The site on this target, a DUF6894 domain-containing protein from Microvirga, poses a problem of mixed chemistry. Its helices, strands and loops put hydrophobic side chains close to acidic ones, so a binder has to cover the former without burying the latter unpaired.

Target sequence: MRRFYFDVLDGDSFTRDDEGLELEDLNAAEAMAVGAAAEIGQYNLPKRLSPEICVRVRDEQGEPVLSVAVAMTVRRKTCADA

Starting nanobody (VHH): EVQLLESGGGEVQPGGSLRLSCAASGFTSIINFDSWYRQAPGKQREWVSIIFRSGNTYYAESVKGRFTISRDNAKNTLYLQMSSLRAEDTAVYYCARTEFTLNDDNGFSIARYWGQGTLVTVKP

Predicted structure:
């Protein structure tokens, strides 16, 4: 078992994970980070306060080991192109 | 306040099956995921499984193919279906929820909640 920490960056807002979660390996940590980023993005990206959500994973030594970013882009159709 | 209550533990013979439930109440966030942990006598608590709201699941190697995690969002209930049980699966099983709560300043708070545990005993 290894302990991983899942920090969240949403525009200027940064949330440090001080508790962490014991997981089997980096593959489990990646799956967790992907799931967390998708869940946070589903809720927060529609507010359009930030272009992306990033979940940054640190190990027990505090070393970054991966990050997952999710972004949303909206494009509107125009009536005429020049 | 978030409360988690496990049930479904008991005694079973090797090769048997049990289904654990975790009833949840008082949750304040829709950004969450659930997990199961276990602690055998004299050992450290270890991770068993995780389920995200999307339905994606992950398992510790020691339980892959034998345990299935699921969640009913409408009933706010987490399940662990255990099969092909072995003596080493004897432990107190805990459910846990991690929530991300939006602050007024567009930041997040991370909170983790634990149940009190339910005992599973696989007789030799």
């Amino acid at each position: 078992m290894r302990r991983f920490y899942f920090d969240v960056l949403d525009g200027d807002s940064f949330t440090r994970d001080d508790e962490g979660l014991e997981l089997e390996d980096l593959n489990a940590a990646e799956a967790m980070a992907v799931g967390a980023a998708a869940e946070i993005g589903q809720y927060n990206l529609p507010k359009r306060l930030s272009p992306e959500i990033c979940v940054r994973v640190r190990d027990e030594q505090g070393e970054p080991v991966l990050s997952v970013a999710v972004a949303m882009t909206v494009r509107r159709k125009t009536c005429a192109d020049a | 306040e978030v409360q988690l209550l496990e049930s479904g533990g008991g005694e079973v013979q090797p090769g048997g099956s049990l289904r654990l439930s975790c009833a949840a109440s008082g949750f304040t966030s829709i950004i969450n995921f659930d997990s199961w942990y276990r602690q055998a006598p004299g050992k450290q608590r270890e991770w068993v499984s995780i389920i995200f709201r999307s339905g994606n699941t992950y398992y510790a190697e020691s339980v892959k193919g034998r345990f299935t995690i699921s969640r009913d969002n409408a009933k706010n209930t987490l399940y662990l279906q255990m099969s092909s049980l072995r003596a080493e699966d004897t432990a107190v099983y805990y459910c846990a929820r991690t929530e991300f709560t939006l602050n007024d300043d567009n930041g997040f708070s991370i909170a983790r909640y634990w149940g009190q545990g339910t005992l599973v005993t696989v007789k030799p």

All structures and outcomes here come from computation, not measurement. Residues are numbered sequentially along each chain, rather than by an antibody scheme.

## Trial 1: Arg53Leu

Leucine replaces Arg53 in the binder's CDR2. The starting design cannot be placed reliably on the target, so its contacts are unknown. Predicted binding after the substitution is weaker, and it is dropped. The variant's placement is also uncertain, leaving the loss unexplained.

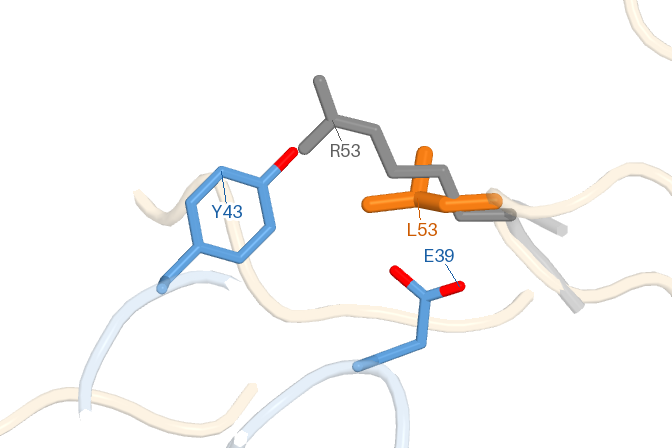
Arg53Leu, with the old side chain gray, the new one orange, and target Glu39 and Tyr43 blue. Each close-up shows one of several predicted models, with close polar atoms joined by dashes; the description keeps to bonds found in a majority of the models.

## Trial 2: Phe100His

In CDR3, Phe100 becomes a more polar histidine. This impairs modelled binding, so phenylalanine stays. There is no dependable structure to show why.

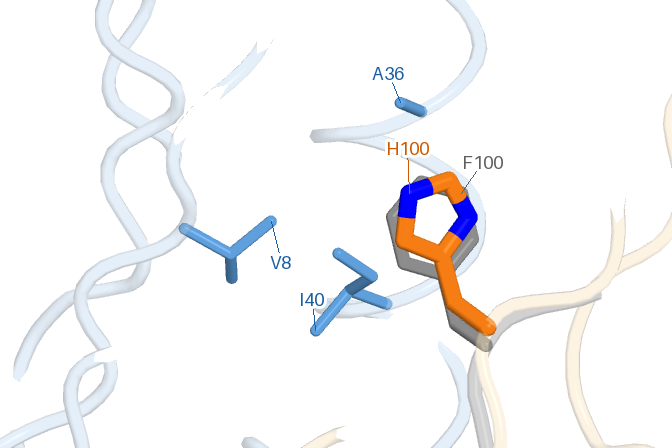
Phe100His with target Val8, Ala36 and Ile40.

## Trial 3: Tyr59Phe

Tyr59 in CDR2 loses its hydroxyl. Interaction with the target is expected to be essentially unaffected, and tyrosine stays. The phenylalanine only grazes target Glu24, suggesting a peripheral position.

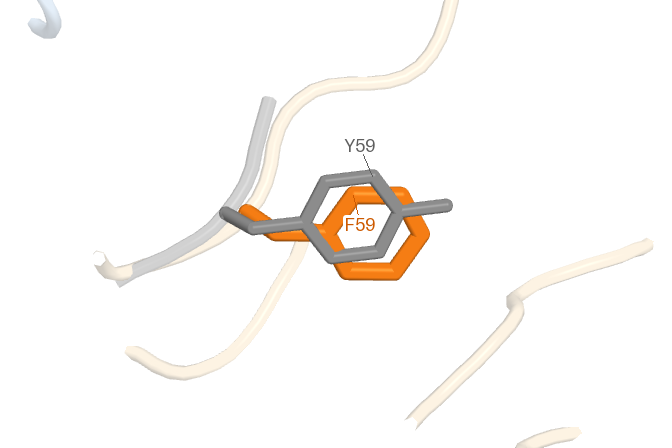
Tyr59Phe, with no target residue near enough to draw.

## Trial 4: Tyr58Asp

The neighbouring Tyr58 trades its ring for a carboxylate. Predicted binding is weaker, and the substitution is discarded. Without a trustworthy complex, the cause remains open.

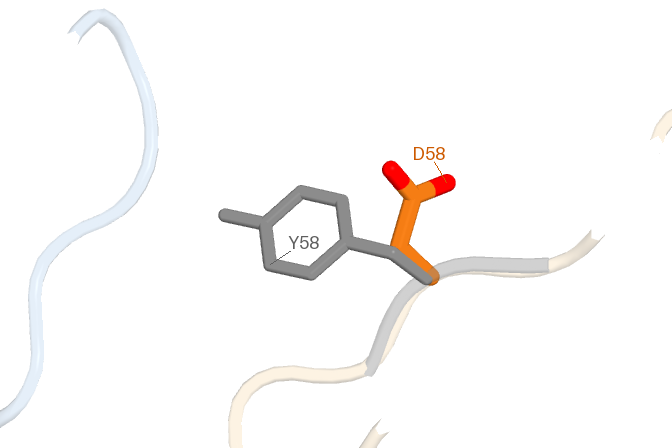
Tyr58Asp, with the old binder superimposed on the new pose and no target residue near enough to draw.

## Trial 5: Ser109Arg

Ser109 in CDR3 becomes a long, positive arginine. This hardly moves computed binding, so serine stays. The binder still finds no convincing orientation.

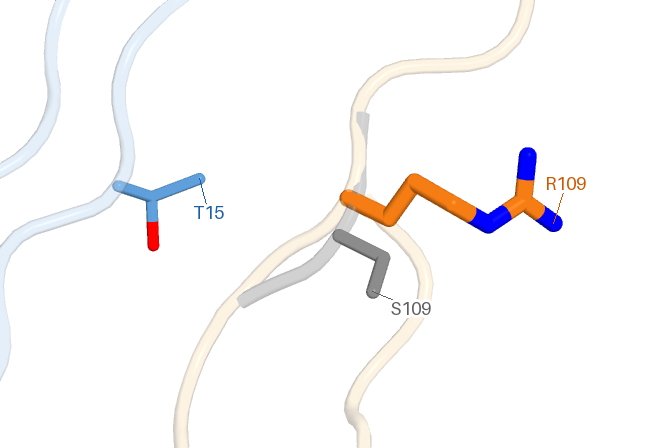
Ser109Arg with target Thr15.

## Trial 6: Ser109Leu

The same serine now becomes a hydrophobic leucine. The interaction is again predicted to be about the same, and the starting design stands. Neither charge nor nonpolar bulk here settles the binder's placement.

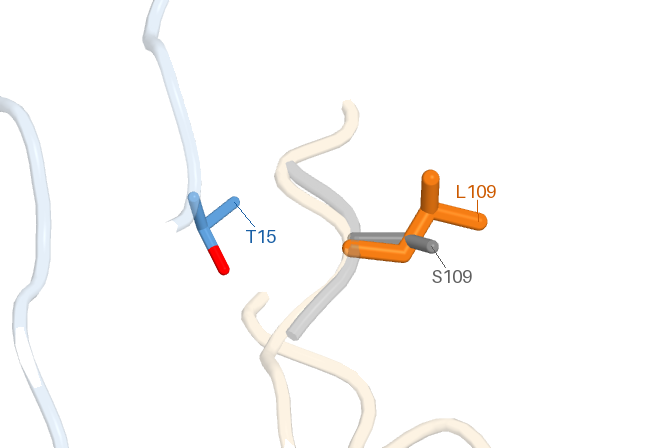
Ser109Leu with target Thr15.

## Trial 7: Phe108Lys

Lysine replaces Phe108 in CDR3. Predicted binding is stronger, making this the best design so far. The complex can now be interpreted: Lys108 hydrogen-bonds to the backbone of target Phe14 and rests against Thr15. An exposed strand backbone plausibly suits lysine, which can donate a hydrogen bond as a phenyl ring cannot.

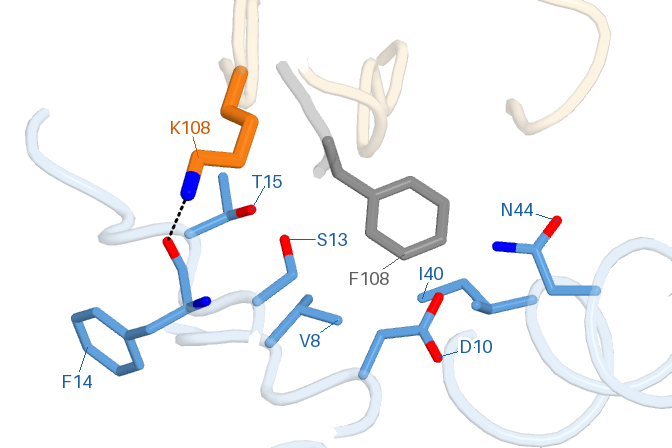
Phe108Lys with target residues including Ser13, Phe14 and Thr15.

## Trial 8: Ser109Asn

Ser109, which just brushes target Thr15, becomes asparagine. This impairs predicted binding and is not kept. Asn109 lies against Thr15 and hydrogen-bonds to it, but binder Leu102 loses its packing with target Val8, Thr15 and Ile40. The new bond probably does not repay that loss.

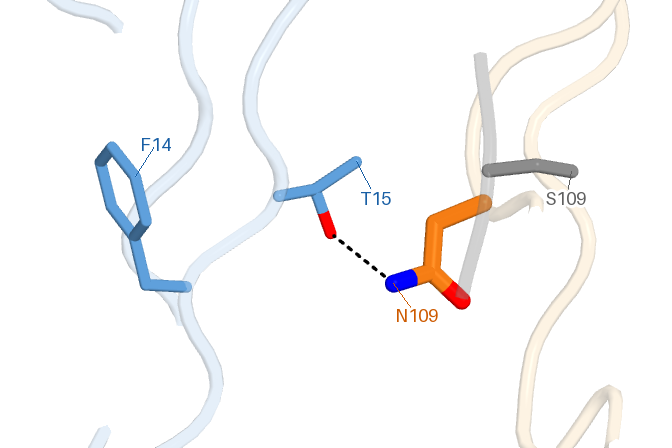
Ser109Asn with target Phe14 and Thr15.

## Trial 9: Leu102Val

Leu102 in CDR3, nestled against target Val8, Thr15 and Ile40, is shortened to valine. The interaction is expected to be disfavoured, so leucine stays. Valine makes only glancing contact with target Asn44 and seems too short for the patch. A new salt bridge from binder Lys108 to target Asp10 does not compensate.

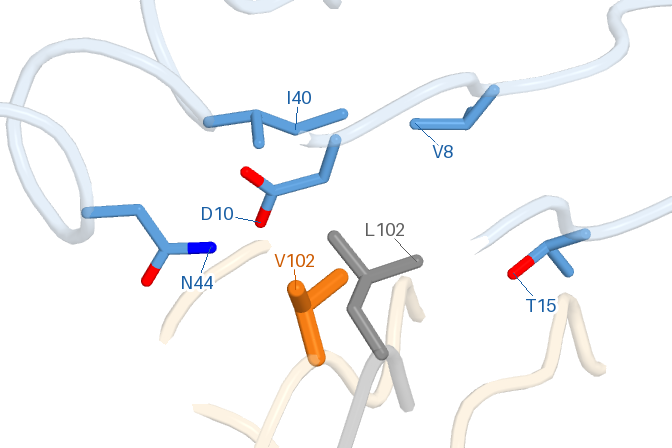
Leu102Val with target Val8, Asp10, Thr15, Ile40 and Asn44.

## Trial 10: Arg112Phe

Phenylalanine replaces CDR3's Arg112, which forms a salt bridge with target Asp17, hydrogen-bonds to the Gly20 backbone and lies along Glu19, Gly20 and Leu21. Predicted binding is far weaker, and arginine stays. The variant has no reliable placement, probably because a nonpolar ring cannot satisfy this acidic loop.

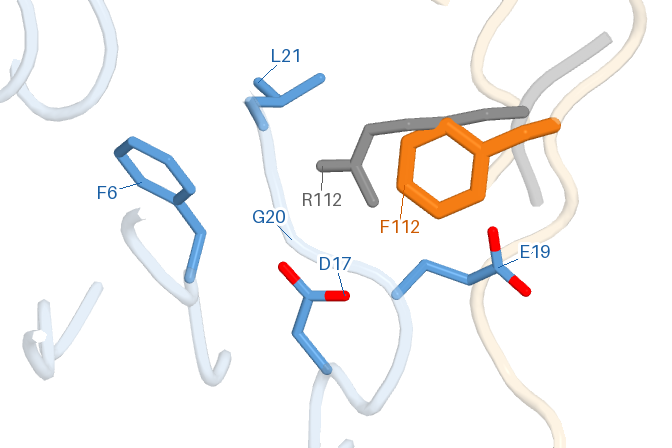
Arg112Phe with target Phe6, Asp17, Glu19, Gly20 and Leu21.

## Trial 11: Arg53Gln

Arg53, in marginal contact with target Glu39 and Tyr43, becomes glutamine. Modelled binding suffers, and the substitution is dropped. Gln53 only skims Glu39. Binder Tyr37 loses its hydrogen bond to the target's Glu22 backbone, Leu102 leaves target Val8, and Trp47 shifts from target Ala28 to Met32. Since leucine also fared worse, positive charge near Glu39 may help.

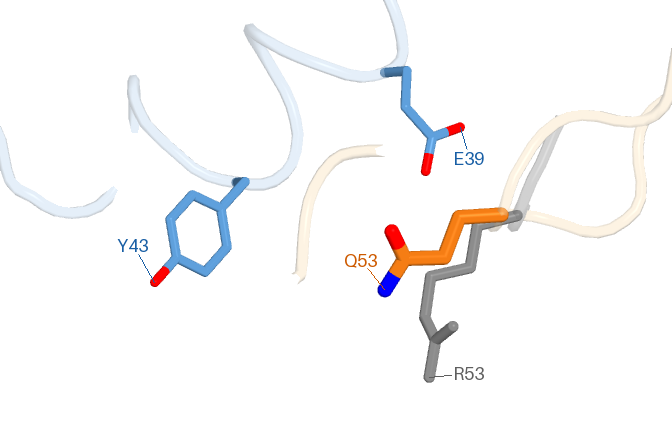
Arg53Gln with target Glu39 and Tyr43.

## Trial 12: Ile50Leu

Ile50 in CDR2, which sits against target Met32, becomes its isomer leucine. The interaction is predicted to be less favourable, so isoleucine stays. Leu50 scarcely reaches Met32, while binder Tyr37 loses target Leu21 and binder Leu102 loses target Val8 and Thr15. Branching here apparently affects how the whole face seats.

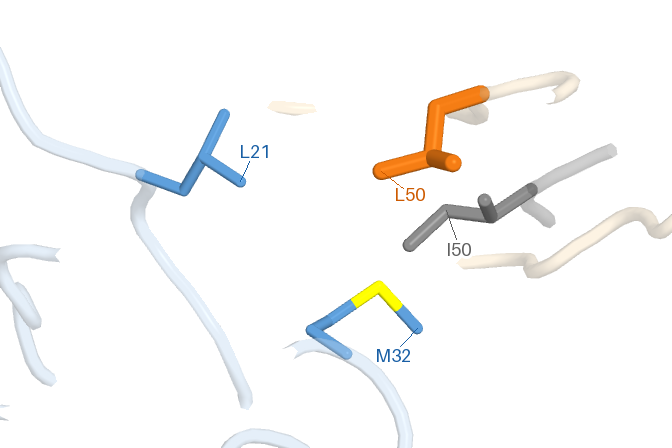
Ile50Leu with target Leu21 and Met32.

## Trial 13: Leu102Ile

Isoleucine replaces Leu102, which spans target Val8, Thr15 and Ile40. Computed binding is weaker, and leucine is retained. Ile102 keeps only Ile40. Binder Arg112 gains a salt bridge to target Glu19, but binder Tyr37 loses its bond to the target's Glu22 backbone. Taken with valine, this suggests that branching next to the backbone fits poorly here.

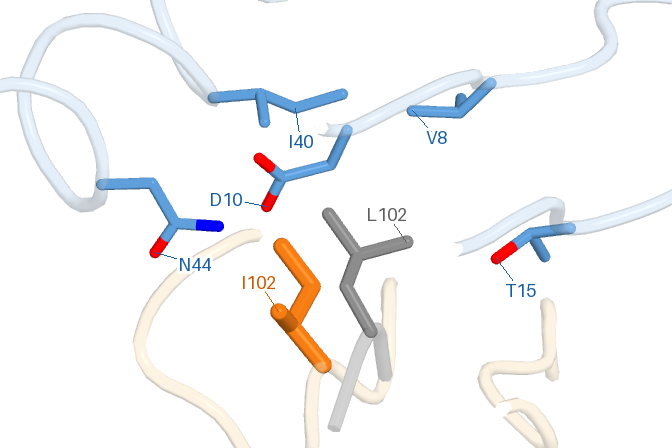
Leu102Ile with target Val8, Asp10, Thr15, Ile40 and Asn44.

## Trial 14: Phe33Ile

Phe33 in CDR1, lying against target Leu21 and Met32, becomes isoleucine. This improves predicted binding and joins Lys108 in the best design so far. Ile33 contacts target Met32 and Ala36, while binder Phe52 gives up Ala36. Binder Arg112 exchanges packing against target Glu19 for a backbone hydrogen bond. The smaller side chain may fit the helix more comfortably.

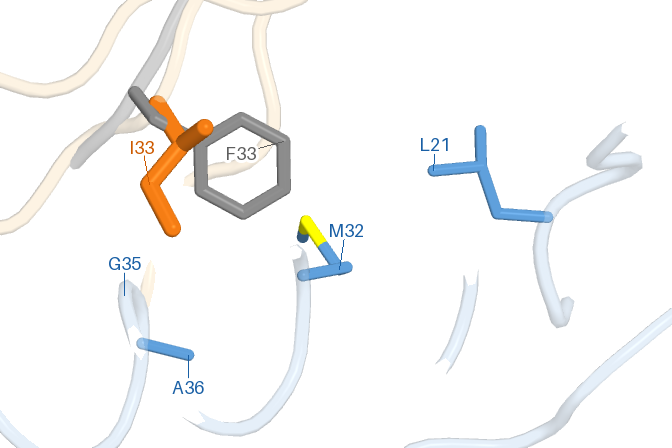
Phe33Ile with target Leu21, Met32, Gly35 and Ala36.

## Trial 15: Tyr58Asp

Aspartate again replaces Tyr58, now seen resting on target Ala31. The interaction is expected to be strongly disfavoured, and tyrosine stays. No credible binding orientation remains. A short, charged side chain is probably a poor cover for alanine's methyl group, consistent with the earlier result.

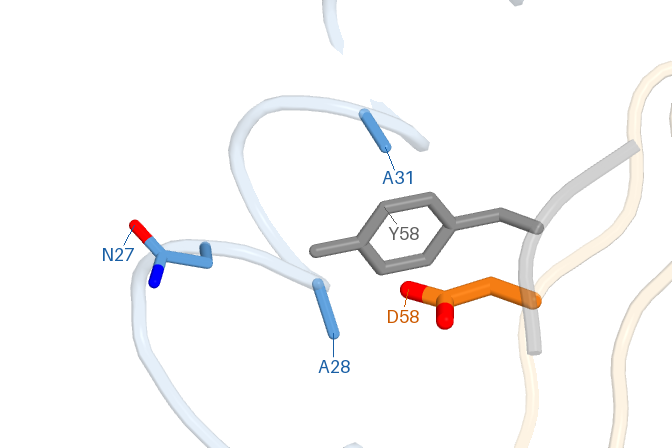
Tyr58Asp with target Asn27, Ala28 and Ala31.

## Trial 16: Ser54Glu

Ser54 in CDR2, whose backbone hydrogen-bonds to target Glu39, becomes glutamate. Predicted binding is far weaker, so serine stays. Glu54 loses that bond and merely brushes target Glu39 and Gln42. Hydrogen bonds from binder Arg53 to target Tyr43 and binder Arg112 to target Glu19 also go, despite some gains elsewhere. Repulsion between Glu54 and Glu39 is the likely cause.

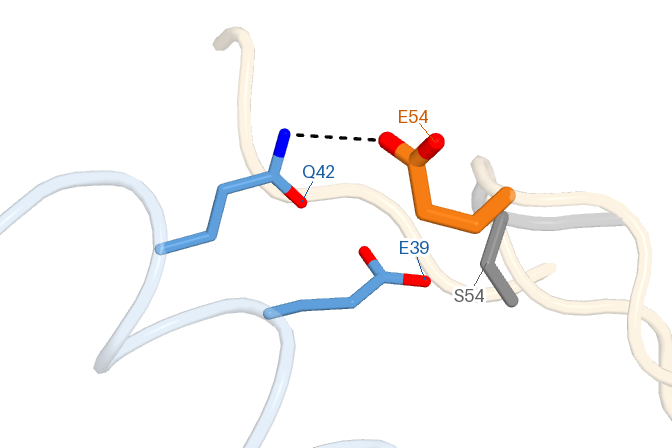
Ser54Glu with target Glu39 and Gln42.

## Trial 17: Arg112His

Histidine replaces Arg112, which pairs with target Asp17, hydrogen-bonds to Glu19 and Gly20, and leans on Leu21. This leaves modelled binding about level, and arginine stays. His112 hydrogen-bonds to Asp17 and still covers the loop. Unlike phenylalanine it offers a polar partner, so a full salt bridge may be dispensable. New contacts, including binder Trp114's hydrogen bond to target Glu19, may also compensate.

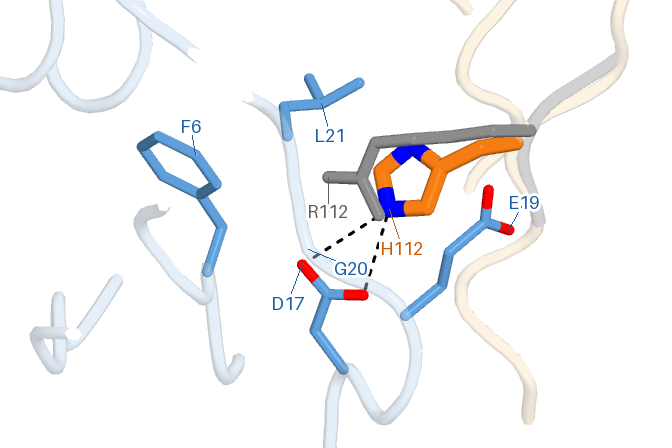
Arg112His with target Phe6, Asp17, Glu19, Gly20 and Leu21.

## Trial 18: Ile30Pro

Ile30 in CDR1, in contact with target Tyr43, becomes proline. The interaction is predicted to be more favourable, and the substitution is kept. Pro30 still rests on Tyr43, while binder Glu61 gains a backbone hydrogen bond to target Glu24 and binder Arg53 loses its bond to Tyr43. That exchange does not clearly explain the gain, though proline may stiffen the loop usefully.

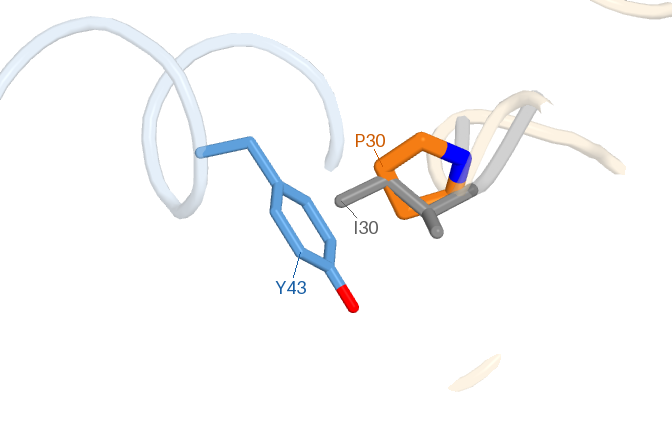
Ile30Pro with target Tyr43.

## What this target wants

The best design overall carries Ile30Pro, Phe33Ile and Phe108Lys. Its predicted binding is far better than the start's, although the modelled interface is only moderately certain.

Final sequence: EVQLLESGGGEVQPGGSLRLSCAASGFTSPINIDSWYRQAPGKQREWVSIIFRSGNTYYAESVKGRFTISRDNAKNTLYLQMSSLRAEDTAVYYCARTEFTLNDDNGKSIARYWGQGTLVTVKP

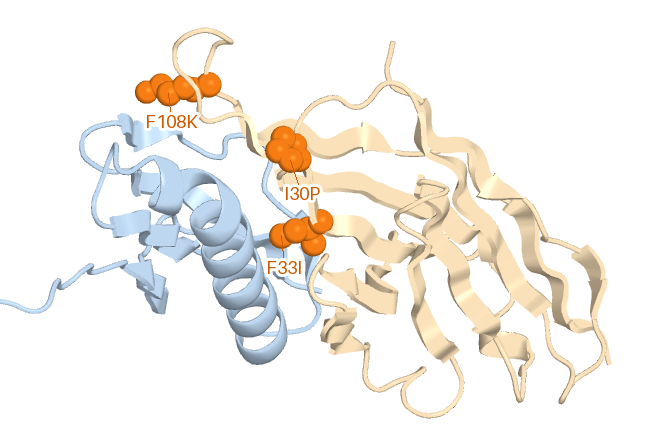
The final complex, with the target pale blue, the binder pale orange and the substituted side chains as orange spheres.

The predictions favour closely fitted hydrophobic side chains along the target's helical surface: binder Pro30 and Ile31 at Tyr43, binder Ile33, Ile50 and Phe52 around Met32, and binder Tyr58 over Ala31. In CDR3, Phe100 and Leu102 bridge target Val8 and Ile40. Framework Tyr37 and Trp47 extend the interface over target Leu21 to Glu24.

At the polar margins, the predictions favour hydrogen-bond donors: lysine at binder position 108 for target Ser13 and the Phe14 backbone, and arginine or histidine at 112 for the Asp17 loop. Near target Glu39, they prefer keeping binder Arg53 and Ser54, whose backbones bond to it.

They argue most strongly against acidic residues at binder positions 54 and 58 and a nonpolar ring at 112. Shape matters too: position 50 prefers isoleucine to leucine, whereas 102 prefers leucine to isoleucine or valine. An extra polar contact is not expected to pay when it costs that packing.